# A minibinder for a DUF1140 family protein from Lactobacillales

Target sequence: IKEVLKMDLMDRYYGLILKEQVKILKQYVKKKNRADQIIQELALTPSHTTQKYWQAVSQSELCIVEIEKIKNEMNYLDEKYNWKNLLHQDRFKFIDEDVIKIIN

Starting binder sequence: GLSLEEIEEIYENGLKLIAHIRDNAIEFRQGLKDAYEEAGDEIPAKIADELLQNRKRSKEYFKRLAKELYIEMKKEALQ

Every structure and every change in binding described here was computed, not measured.

## Along the binder's second helix

The first step was L65V, and predicted binding by this variant resembled that of the starting design. Neither settled into a reliable position on the target, so there were no contacts from which to judge the shorter side chain. The starting design remained the current lead.

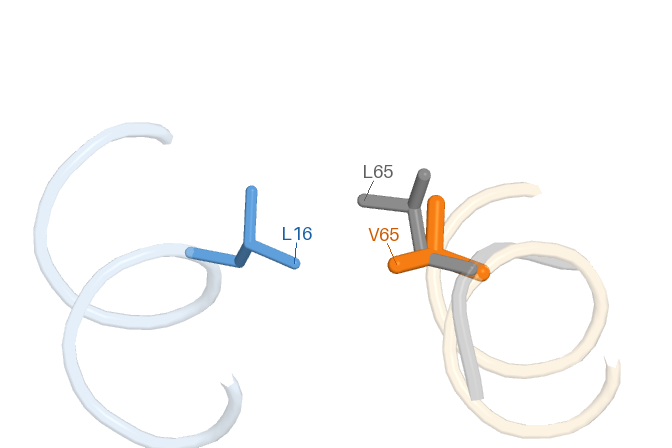
Binder mutation L65V beside target L16, with the old side chain in gray, the new one in orange and the target residue in blue. Here and below, any dashes link polar atoms that lie close in one sampled model; the discussion ignores those that don't recur across predictions.

The thing to know about A48F is that it weakened the modelled interaction. It replaced a methyl group with a bulky aromatic side chain, but the binder's placement was uncertain both before and after, so no particular contact could be blamed. A48 stayed.

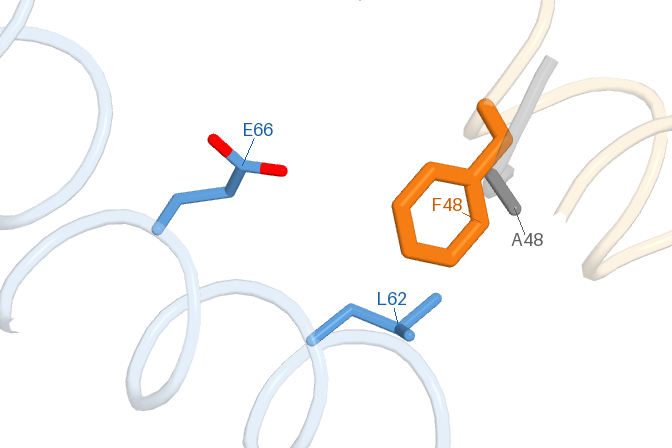
Binder mutation A48F with target L62 and E66.

Under L51I, predicted affinity moved sharply upward. The binder now took up a well-defined position, with I51 against target Y28, L62 and E66. Leucine and isoleucine are the same size and similarly hydrophobic, so the likely difference was shape: isoleucine branches closer to the backbone, which may have suited the surface formed by the tyrosine ring, the leucine and the glutamate's aliphatic stem. This variant became the current lead.

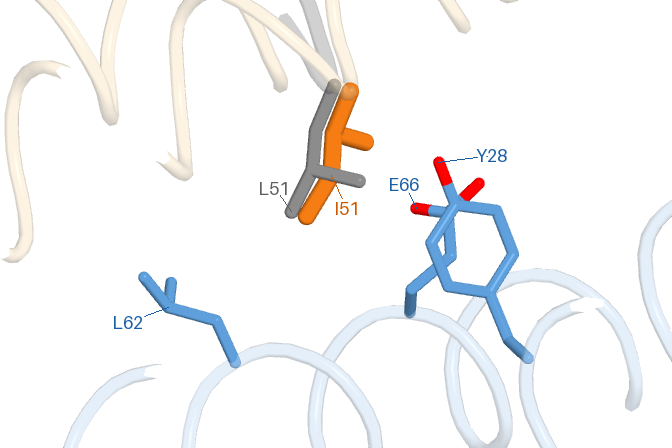
Binder mutation L51I with target Y28, L62 and E66.

The binder carrying I51R fell far short of the current lead in predicted binding. The packing against target Y28, L62 and E66 gave way to a complex with no dependable arrangement. Arginine might in principle have paired with target E66, but a long, charged side chain was probably a poor replacement for compact hydrophobic packing. I51 was kept.

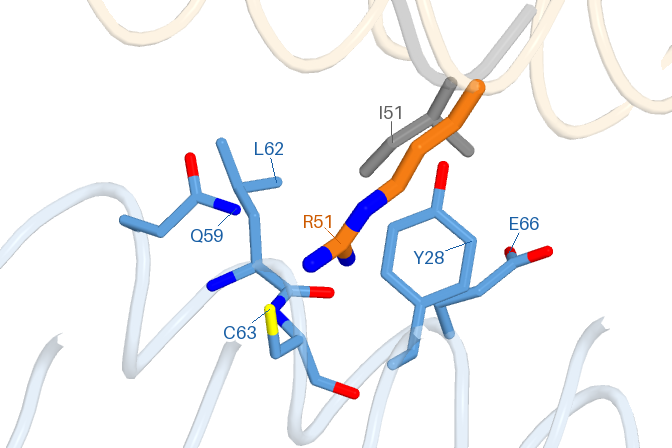
The I51R variant laid onto the earlier design's pose, with target Y28, Q59, L62, C63 and E66.

Predicted affinity after P44Y/Y70W was greatly reduced. Binder P44 had only grazed target S58 and L62, whereas Y44 packed against both and hydrogen-bonded to target E61. Binder Y70 had brushed target Y13, and W70 found no lasting partner. On the first helix, binder L17 and L32 lost their packing against target I17 and L62, respectively. The larger rings may have disturbed the binder's seating despite the local gains, but their effects could not be separated. Both were dropped.

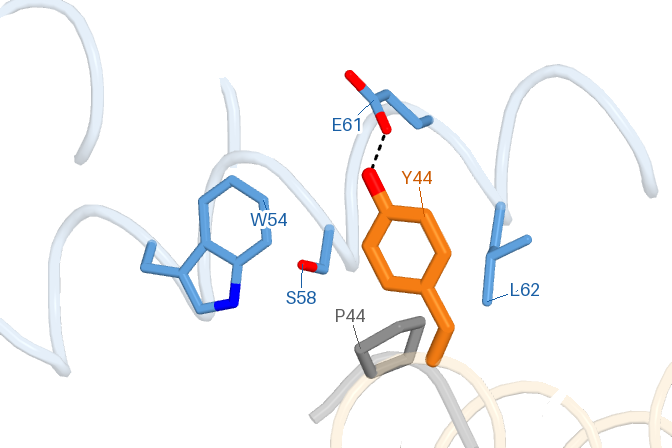
Binder mutation P44Y with target W54, S58, E61 and L62.

The E76Y mutation reduced computed affinity. Binder E76 had formed a salt bridge with target R12, while the uncharged tyrosine made no steady contact. Binder I21 gained packing against target E73, but that apparently did not make up for the lost ion pair. E76 was retained.

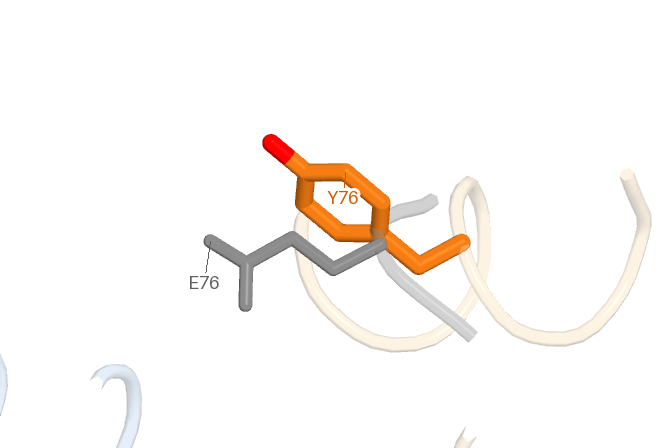
Binder mutation E76Y, with the old binder laid onto the new pose and no target residue close enough to draw.

Predicted binding by the L65Y variant trailed that of the current lead. Both side chains rested against target L16, but binder I10 lost its packing with target M10. The larger, more polar tyrosine may have fitted this hydrophobic spot less well and shifted the binder. L65 stayed.

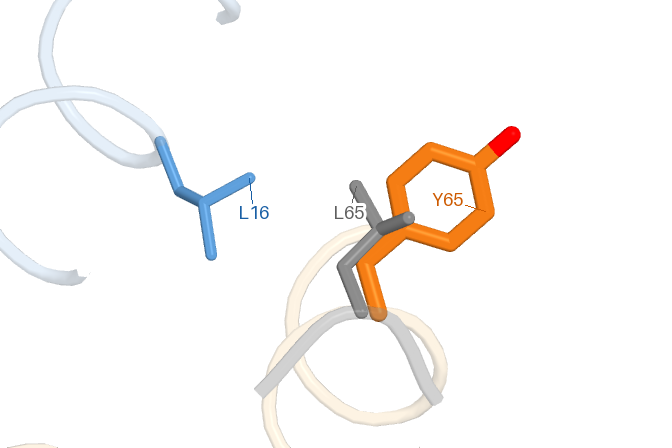
Binder mutation L65Y with target L16.

The main point about P44K/F62L is that it strengthened the modelled interaction. Where proline had made only glancing contact, binder K44 packed against target S58 and L62 and formed a salt bridge with target E61. The binder's new L62 kept the phenylalanine's partners, target L16, I17 and E20.

Elsewhere, binder R22 gained a hydrogen bond to target Q21 and a salt bridge with target E73, against which binder I21 now packed. Binder R29 lost its bridge to that glutamate, and binder L32 left target L62. Lysine's reach, a better fit of the smaller leucine, or both could have produced the gain. The pair was carried forward in the current lead.

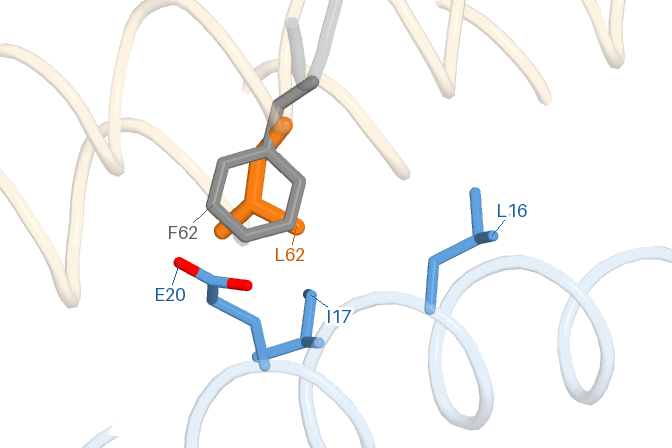
Binder mutation F62L with target L16, I17 and E20.

## The face of the first helix

With R29Y, expected affinity moved upward. Binder R29 had packed against target E66 and K69 and formed a salt bridge with the glutamate. Y29 kept that packing, extended it to target V65, and hydrogen-bonded to both the side chain and backbone of target E66. The ring plausibly offered a broader packing surface while removing a positive charge beside target K69.

The gain came despite lost hydrogen bonds from binder H20 to target Y76 and from binder N54 to target Y28, and the loss of binder R22's bridge to target E73. Y29 joined the current lead.

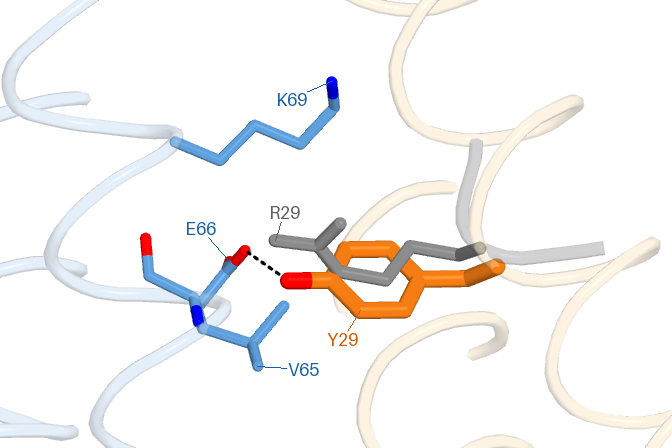
Binder mutation R29Y with target V65, E66 and K69.

The binder carrying E6K roughly matched the current lead in predicted binding. Binder E6 had packed against target K2 and K6 and formed salt bridges with both. The lysine kept only the packing with target K6, and binder L2 slipped away from target L5. The contacts did not explain why a charge reversal cost so little, although solvent-exposed salt bridges often contribute only modestly. The mutation was not kept.

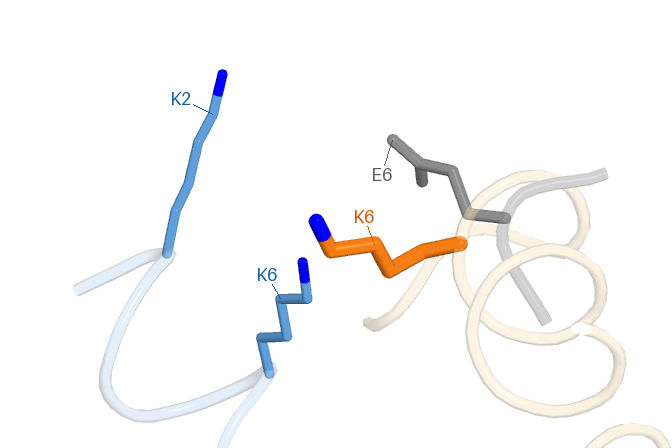
Binder mutation E6K with target K2 and K6.

## Polar positions on both helices

Computed affinity after S58A was essentially unchanged. Binder S58 had both packed against and hydrogen-bonded to target E20, and alanine preserved only the packing. The hydroxyl's bond was perhaps worth little more than the bonds to water it replaced. The current lead kept S58.

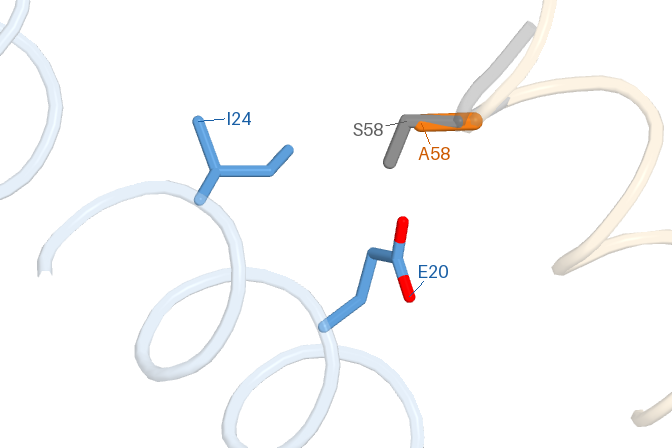
Binder mutation S58A with target E20 and I24.

The E50Q mutation was about neutral for predicted affinity. Glutamate and glutamine alike only skimmed target Y28, so removing the charge disturbed little locally. Binder R57 came close to the similarly charged target K23, with no evident net penalty. E50 stayed.

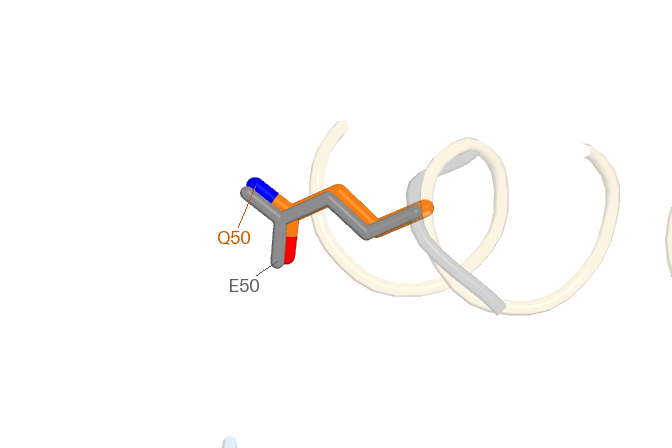
Binder mutation E50Q, with no target residue near enough to draw.

Modelled binding by the E9Q variant resembled that of the current lead. Neither side chain held a persistent contact with the target, which probably explained the indifference. This step also left the current lead as it was.

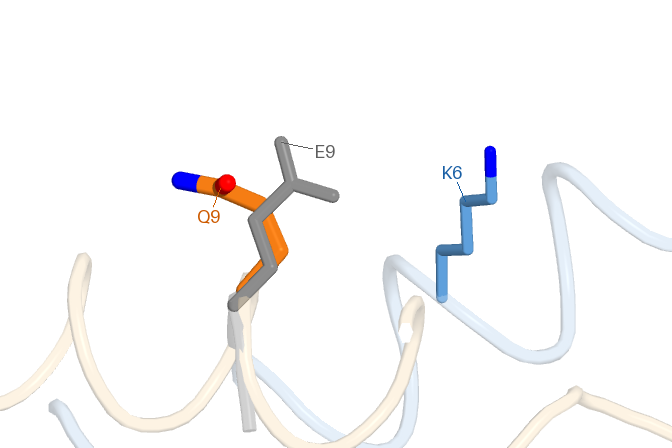
Binder mutation E9Q with target K6.

## Side chains lying against the target's helices

As for H20E/Y29F, it left the predicted interaction much as it was. Binder E20 packed against target Y76, as the histidine had, and added a hydrogen bond to it. Binder F29 still lay against target V65, E66 and K69 but lacked tyrosine's hydrogen bonds, and binder M73 lost contact with target R12. This suggested that the ring mattered more than the hydroxyl at position 29, though the new bond at position 20 could have masked a loss. Neither mutation was adopted.

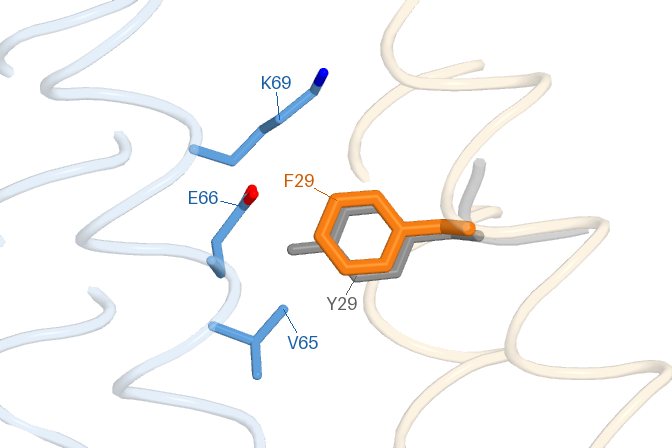
Binder mutation Y29F with target V65, E66 and K69.

Under M73A, expected affinity hardly moved. Binder M73 had spanned target L9, R12 and Y13, whereas alanine reached only L9. Binder I7 and L69 picked up packing against that same leucine, while binder I21 lost target Y76. Other hydrophobic side chains may therefore have compensated for the missing methionine. M73 remained.

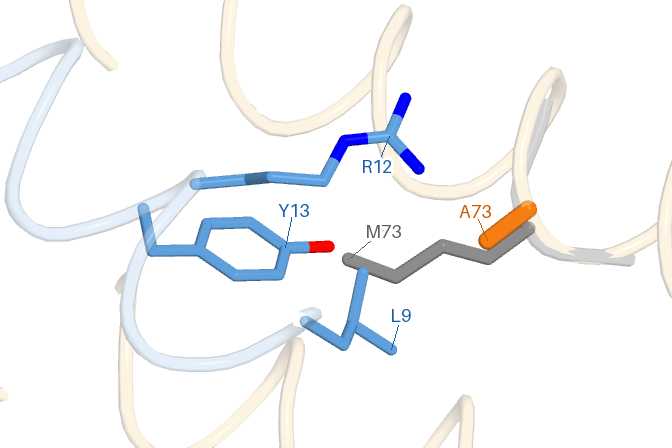
Binder mutation M73A with target L9, R12 and Y13.

The binder carrying N13K/K44N was predicted to bind about as well as the current lead. Binder K13 packed against target M10, as the asparagine had. Binder N44 gave up the salt bridge with target E61, but hydrogen-bonded to target S58 and stayed against target L62, which binder Y36 no longer touched. The bridge thus seemed replaceable, with the caveat that K13 might have offset its loss. Neither mutation was carried forward.

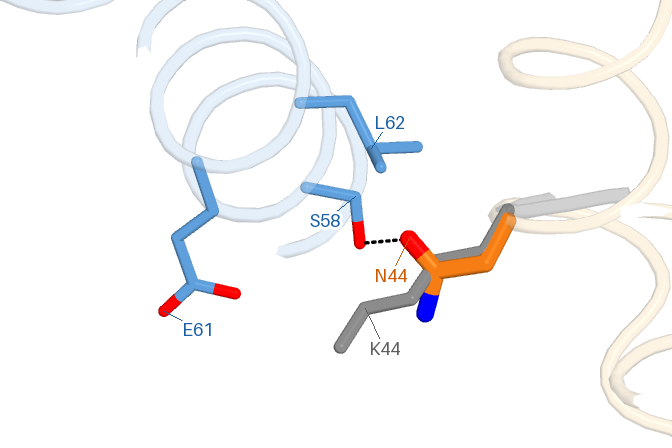
Binder mutation K44N with target S58, E61 and L62.

## The interface as a whole

The best design overall carried R29Y/P44K/L51I/F62L. It had a confidently modelled interface and was predicted to bind far better than the start.

Final binder sequence: GLSLEEIEEIYENGLKLIAHIRDNAIEFYQGLKDAYEEAGDEIKAKIADEILQNRKRSKEYLKRLAKELYIEMKKEALQ

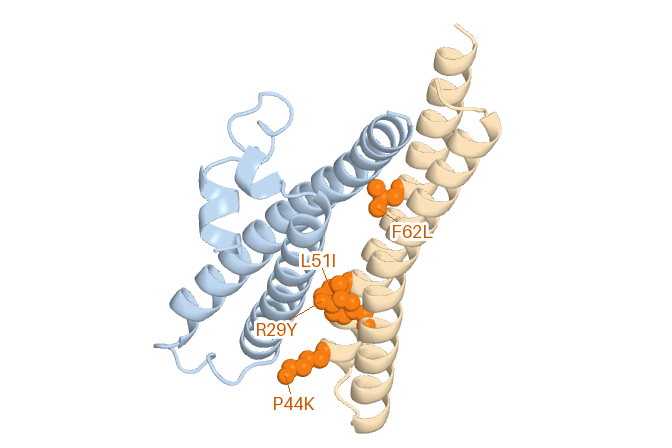
The final complex, with the target in pale blue, the binder in pale orange and the side chains of R29Y/P44K/L51I/F62L as orange spheres.

Above all, the predictions favored isoleucine at binder position 51, against target Y28, L62 and E66, where both leucine and arginine fared much worse. They also favored an aromatic ring at binder position 29, across target V65, E66 and K69, and glutamate at binder position 76, opposite target R12. Binder K44 and L62 were favored as a pair, with asparagine tolerated at 44 alongside N13K. Around these positions, binder I10, L17, I21, I47, L65 and L69 supplied aliphatic packing along the target's helices, although of these only L65 was varied.

The predictions were more permissive about charge at binder positions 6, 9 and 50, and accepted alanine at 58 or 73. They argued against tyrosine at 65 or 76, the P44Y/Y70W combination and, in the poorly placed starting design, phenylalanine at 48. Overall, they favored side chains shaped to pack against this target's helices, while extra bulk or an extra hydrogen bond was no assurance of better predicted binding.